# Nanobody design against a Mesorhizobium XRE family regulator

The target was an XRE family transcriptional regulator from an unclassified Mesorhizobium.

Target sequence: MSDQSNQPRTASAVTRSFFSHLAAAGVSQETLAKRSGCHVNTFYSWKTGKASASVPNMEAALAVLGLELVIRPINSKPEDIAA

Starting nanobody (numbered sequentially, not by an antibody scheme): QVQLQESGGGLVQAGGSLRLSCTTSGLTSRISVLSWFRQAPGEEREFVGAINVRDGRTDYADSVKGRFTISRDNAKNTFYLQMNSLKTEDTAVYYCAAAYSDSDDPDIPGLYWGQGTQVTVSS

Predicted structure:
Amino acid sequence: MSDQSNQPRTASAVTRSFFSHLAAAGVSQETLAKRSGCHVNTFYSWKTGKASASVPNMEAALAVLGLELVIRPINSKPEDIAA
Amino acid sequence: QVQLQESGGGLVQAGGSLRLSCTTSGLTSRISVLSWFRQAPGEEREFVGAINVRDGRTDYADSVKGRFTISRDNAKNTFYLQMNSLKTEDTAVYYCAAAYSDSDDPDIPGLYWGQGTQVTVSS
């Protein structure tokens, strides 16, 4: 079985997107922990799937990256689907 | 609940200094990090700096490192953002935020925001 150790193993699309944005920003998990108040072990547990991200913790982490969670209607049109 | 109120914003000339305050009240014993963010018109809110409430360690965005300093008073209910060598690109609404990250208490949200204070740096 092929295994890429740096890939998120969670099924959560939000959590996988979080790790994609973190990588693109070039911010280390240690730096994010300092800035968000999360422990670095918390981010490791999200990535491995050992724990689910709580909404409050995800909100604090995303804020450091300039991001927020929003609730919106499901987009049913193929042309309107973004990334 | 935590209540956060920023103050000290205003108009200042480039090269000048300004000190913002963030007064905290309510369930302040559970705060792990006190942070400052800023948002210029038409831009996304960006991280400025943070102080770990327990050990006093700070971290700053590269754009302000060496110019901005976060501190707290002896009463530990007020946090400051000292802004030196201000530039026109520092113009923004500044927010303080309190994080309760890694709490499993369902009555404690992960993040509280203040209402913001305007800083305008003129050339």

All structures and binding effects described here were predicted by computer, and none is an experimental result.

1. The replacements S101M, D102E and L111M, all in the nanobody's CDR3, decreased predicted affinity relative to the starting design, which served as the template. Neither template nor mutant settled into a reliable position on the target, so there were no contacts to explain the loss.

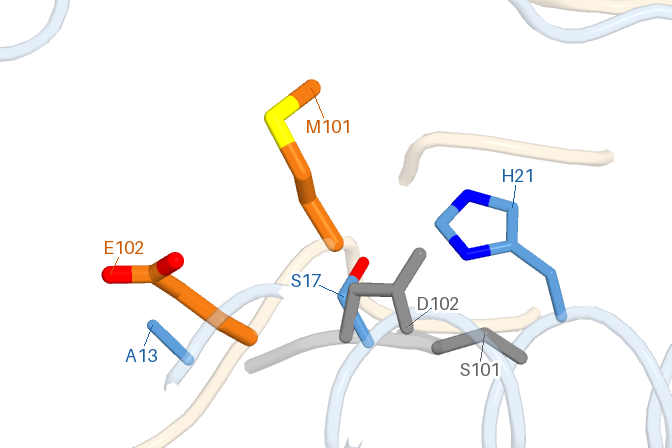
D102E and S101M near target A13, S17 and H21, with the old binder laid onto the new pose, old side chains in gray, new ones in orange and target residues in blue. Throughout, dashed lines are the polar contacts of just the one model drawn; a bond that most other predictions lack is treated as absent in the text.

2. I108V in CDR3 left predicted affinity about the same. Valine keeps isoleucine's branched, hydrophobic character with one carbon fewer. In the mutant it only grazed target P56, and the replacement was not carried forward.

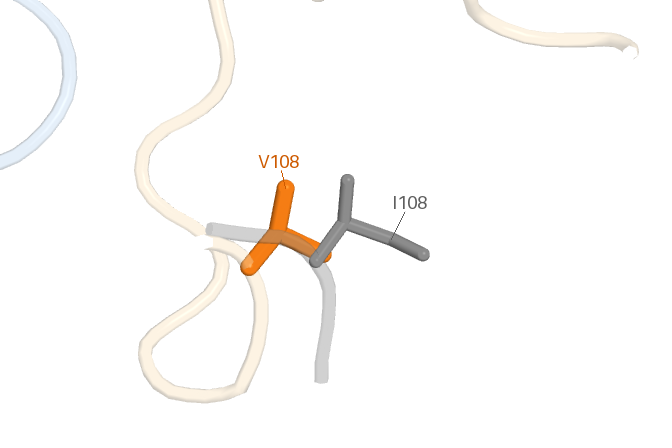
I108V, with no target residue near enough to be drawn.

3. G110N, also in CDR3, was predicted to be harmful. The complex remained ill-defined. Glycine allows backbone shapes that are harder for other residues to adopt, so the loop may have needed that freedom.

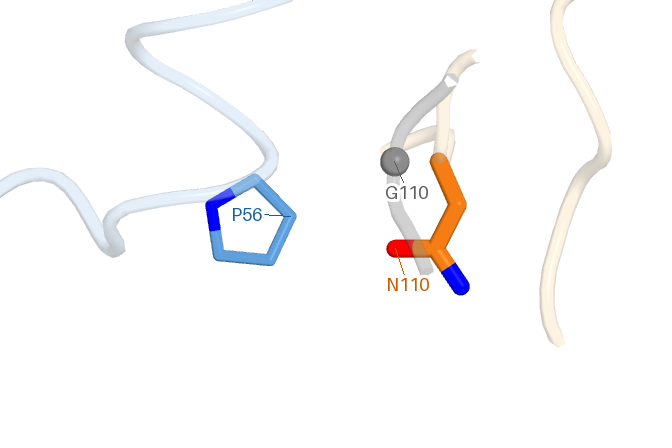
G110N with target P56.

4. The CDR3 pair S101H and P109M was neutral in the calculation. Where the template had no dependable contacts, binder M109 lay against target G37, C38 and N57, and binder H101 brushed target G37 and H39. Reaching this loop and the nearby helix brought no clear gain, and the template stayed as it was.

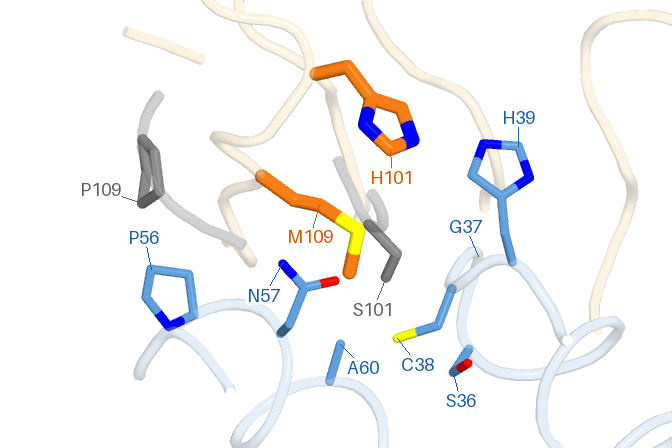
S101H and P109M with target G37, C38, H39 and N57, the old binder laid onto the new pose.

5. A mutant combining A50L in CDR2 with G110N and L111T in CDR3 underperformed in silico. Its placement on the target was uncertain. G110N had already been disfavored alone, so the result said little about the other two replacements.

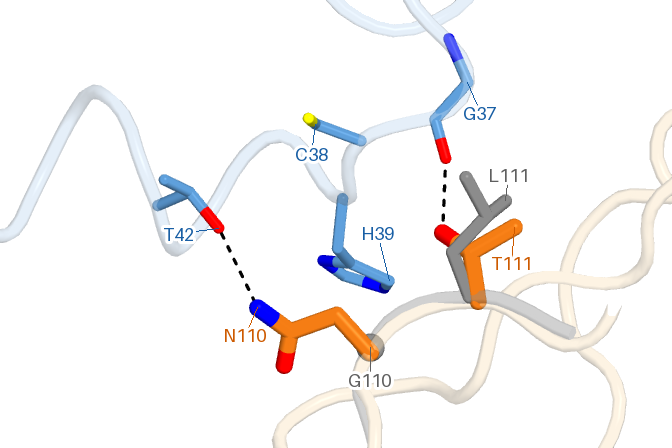
L111T and G110N near target G37, C38, H39 and T42, the old binder laid onto the new pose.

6. With S32L in CDR1 and G110W and L111V in CDR3, the nanobody was predicted to bind more weakly. The added hydrophobic bulk at 32 and 110 produced no trustworthy binding mode, and the three effects could not be separated.

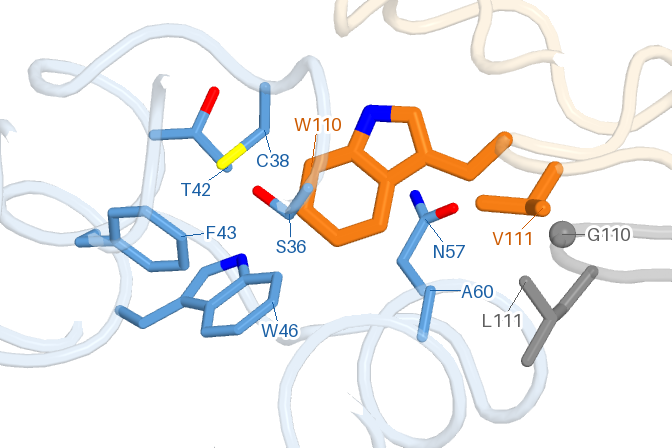
G110W and L111V with target residues including C38, F43, W46 and N57.

7. D59P in CDR2 together with A99S in CDR3 was disfavored by the calculation. Proline removes a negative charge and constrains the backbone, while serine adds a hydroxyl. With the docking still unresolved, neither could be singled out.

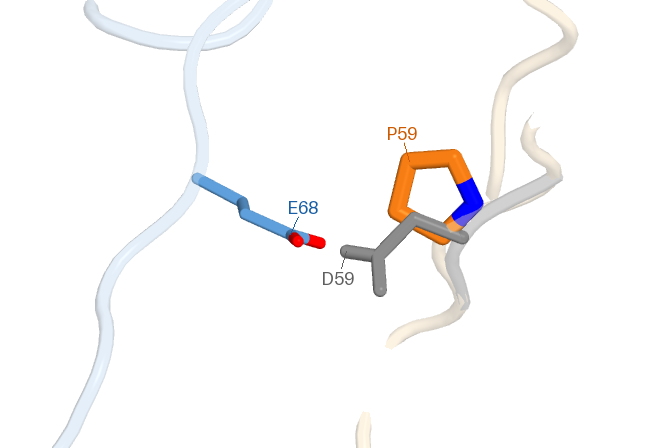
D59P near target E68, the old binder laid onto the new pose.

8. Pairing S101Y with G110N in CDR3 lowered predicted affinity. No convincing interface formed, and the tyrosine did not rescue a mutant carrying asparagine at 110.

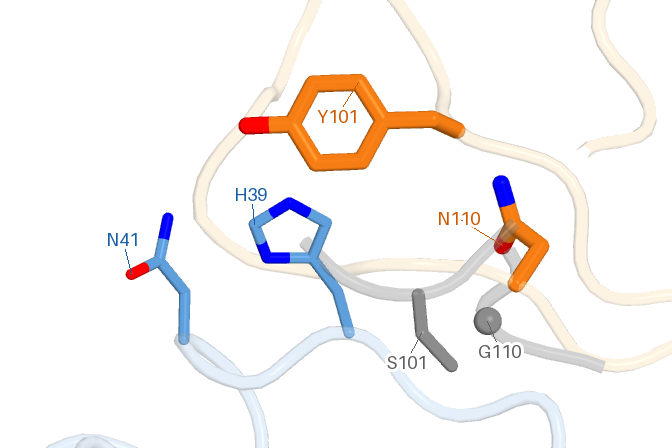
S101Y and G110N near target H39 and N41, the old binder laid onto the new pose.

9. D59K alone was predicted to be harmful. Reversing this CDR2 charge left the binding mode undetermined. The result suggested a preference for the original aspartate, though no contact showed why.

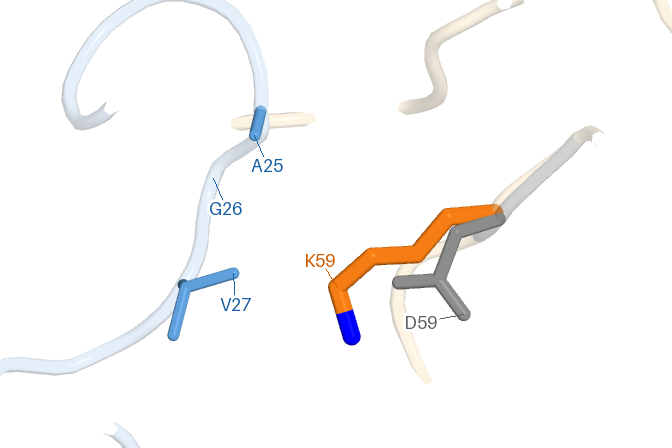
D59K near target A25, G26 and V27, the old binder laid onto the new pose.

10. The CDR3 mutant carrying S101T, I108V and G110N underperformed the template in silico and could not be placed reliably. Since I108V had been harmless alone and G110N harmful, the asparagine was a plausible cause.

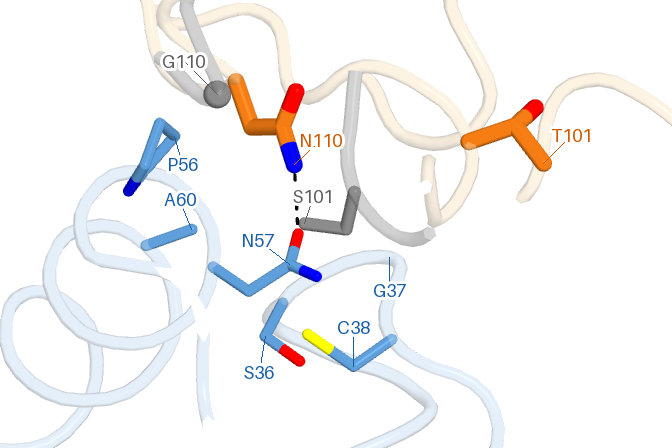
S101T and G110N with target residues including G37, C38, P56 and N57.

11. Predicted affinity decreased with D107P and G110D. These replacements moved a negative charge along CDR3 and probably stiffened the loop, without yielding a well-defined complex. The result was consistent with a preference for glycine at 110 but did not isolate it.

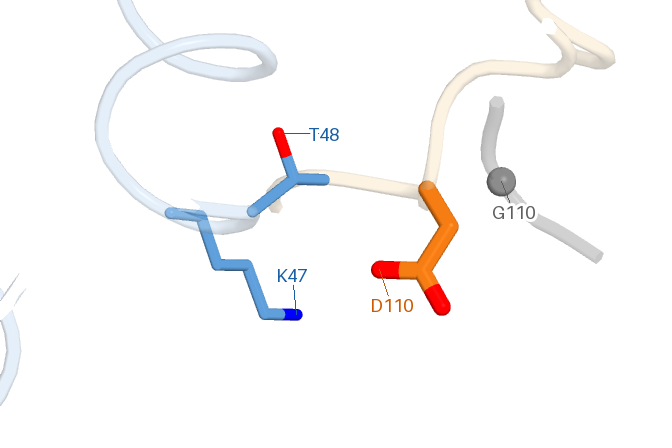
G110D near target K47 and T48, the old binder laid onto the new pose.

12. The calculation disfavored S35L at the end of the binder's CDR1. A small polar side chain became a larger hydrophobic one, but there were no dependable contacts to account for the outcome.

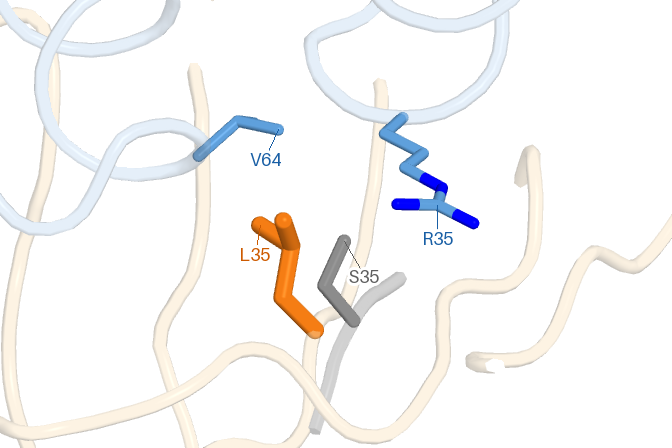
Binder S35L with target R35 and V64.

13. The CDR3 mutant L111H was predicted to bind more weakly. Its position on the target was again uncertain. Because the replacement came alone, it did indicate that leucine suited this position better than a polar ring.

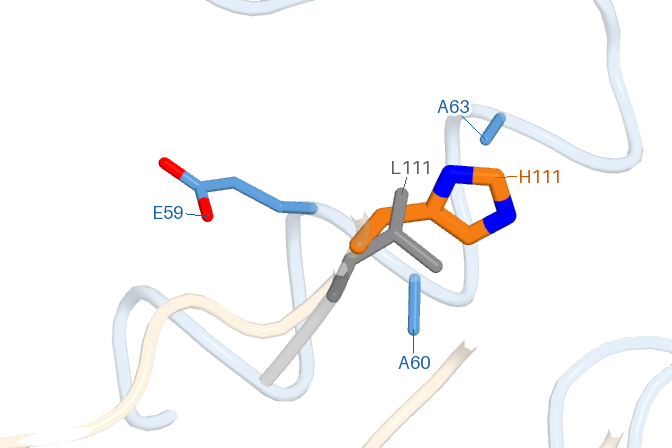
L111H with target E59, A60 and A63.

14. S32R in CDR1 with P109V in CDR3 greatly increased predicted affinity, and this mutant became the template. The nanobody now had a defined binding site. Binder V109 packed against target G37 and C38, and its backbone hydrogen-bonded to target N57, whereas binder R32 made no lasting contact. Replacing proline frees a backbone NH, and a compact valine may fit well against a glycine-containing loop. Valine was not tested alone, however, and methionine had reached the same patch in mutant 4 without a gain, so the credit belonged to the pair.

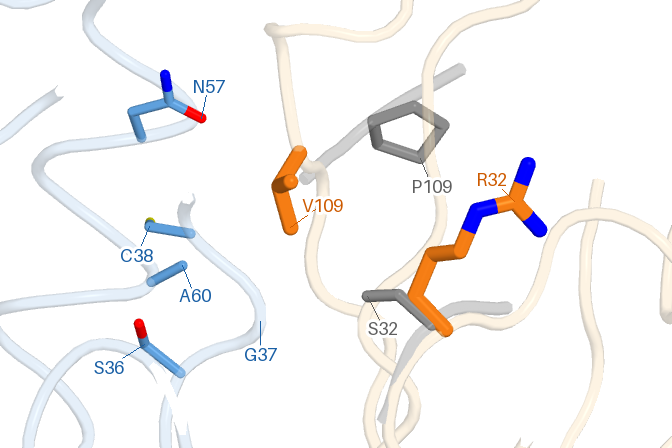
P109V and S32R with target G37, C38 and N57, the old binder laid onto the new pose.

15. D59E in CDR2, with A99Y and D107S in CDR3, sharply decreased predicted affinity. Binder D59 had formed a salt bridge with target R35, and the longer glutamate reached both K34 and R35. Binder A99 had only skimmed target S36 and G37, while tyrosine packed against S36 and A60 and hydrogen-bonded to the A60 backbone. Binder S107 kept the backbone hydrogen bond to target N57, and binder V33 gained contact with target S36.

Against these gains, binder F37 lost its packing on target V64, binder Y60 its backbone hydrogen bond to target R35, and binder V109 its contact with target G37. The larger side chains may have shifted the nanobody out of a close fit.

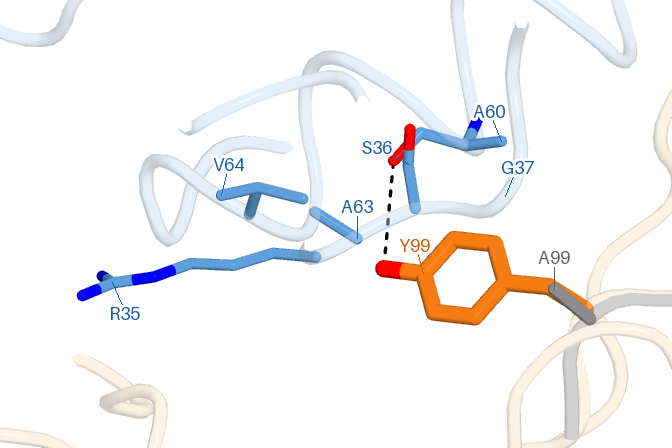
A99Y with target residues including S36, G37, A60 and V64.

16. With V33L in CDR1, the nanobody was predicted to bind more tightly, and the replacement joined the template. Valine had packed only against target G37, whereas leucine also covered R35 and S36 at the end of the preceding helix. Binder D59 added packing against target R35, and binder V109 gained a hydrogen bond between its backbone and that of target N57. Leucine's extra reach probably filled space at the helix end and seated its neighbors better.

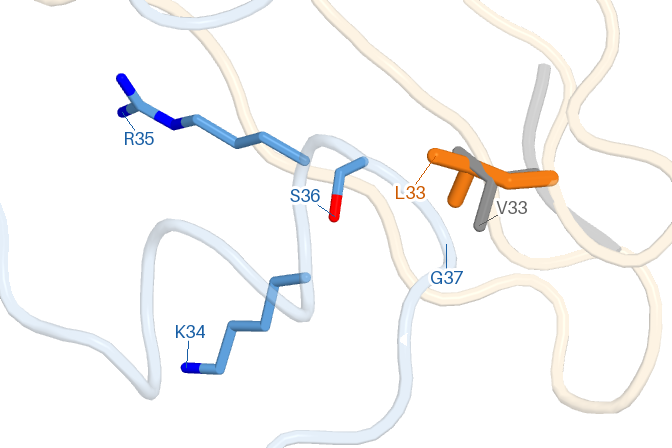
V33L with target K34, R35, S36 and G37.

17. R57S in CDR2, with D102Y and D107N in CDR3, outperformed the template in silico, and all three were carried forward. Binder D102 had made no persistent contact, but tyrosine packed against target P56, a pairing in which an aromatic face can cover the proline ring. Binder N107 preserved the backbone hydrogen bond to target N57, and binder position 57 had no stable contact before or after. The tyrosine offered the most visible explanation, although the loss of three charged side chains may also have mattered.

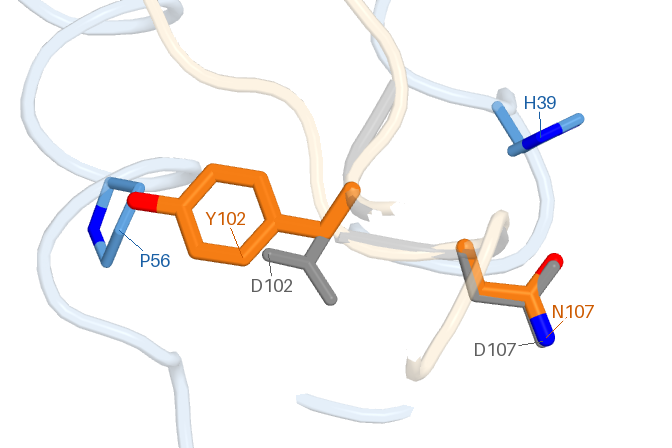
D107N and D102Y with target H39 and P56.

18. Y102S with L111R in CDR3 was predicted to be very harmful and was not kept. Serine gave up the tyrosine's packing against target P56. Arginine still lay against target A60, as leucine had, but put a charge on a nonpolar helix surface. Binder V109 also lost its backbone-to-backbone hydrogen bond with target N57. Either replacement, or both, could have caused the drop.

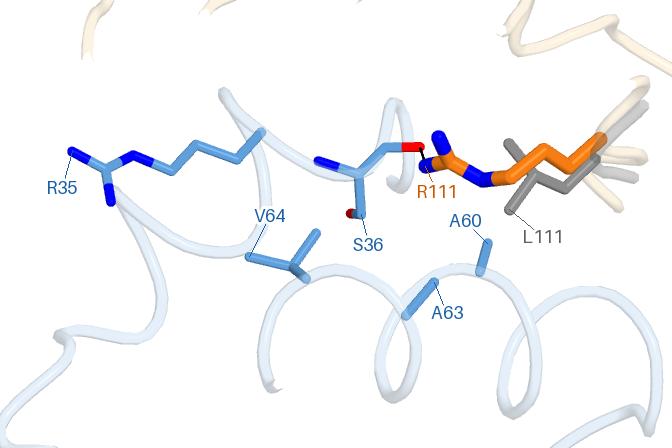
L111R with target residues including A60, A63 and V64.

The best design overall was mutant 17, carrying S32R, V33L, R57S, D102Y, D107N and P109V. It far outperformed the starting nanobody in silico, with moderate confidence in the modelled interface.

Final sequence: QVQLQESGGGLVQAGGSLRLSCTTSGLTSRIRLLSWFRQAPGEEREFVGAINVRDGSTDYADSVKGRFTISRDNAKNTFYLQMNSLKTEDTAVYYCAAAYSYSDDPNIVGLYWGQGTQVTVSS

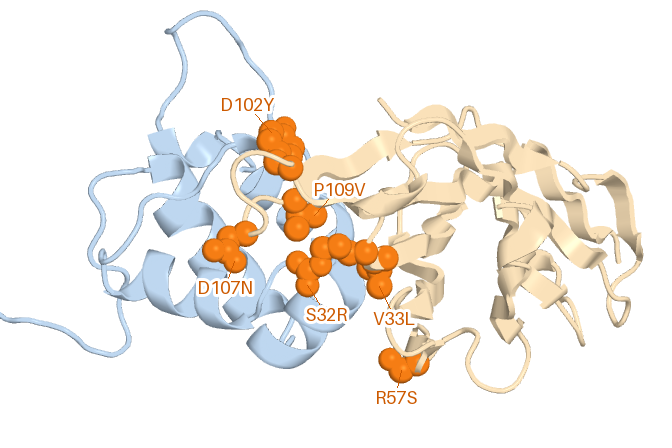
The final complex, with the target in pale blue, the binder in pale orange and side chains that differ from the start as orange spheres.

Against this target, the predictions favored a close fit around the G37–H39 loop and the helices beside it. Binder L33 covered target R35 to G37, the best-isolated gain, and binder V109 covered G37 and C38, so aliphatic side chains suited both positions. In the final model, binder R32 also hydrogen-bonded to the target G37 backbone and packed against H39. Target N57 was held by the binder backbone at 107 and 109, which argued against proline at either position.

Target R35 was best matched by aspartate at binder 59, supported by packing from framework F47 and a backbone hydrogen bond from Y60. The remaining surface took hydrophobic or aromatic binder side chains: Y102 and I108 on target P56, with I108 also reaching S54, L111 on A60, and framework F37 and W113 on A63, with F37 also reaching V64.

The calculations disfavored lysine at binder 59, leucine at 35, asparagine at 110 and histidine at 111, each tested alone before a binding site was defined. Every mutant that replaced D59, G110 or L111 underperformed, though mostly in combinations. The predictions also weighed against bulky additions that gained local contacts while established ones were lost.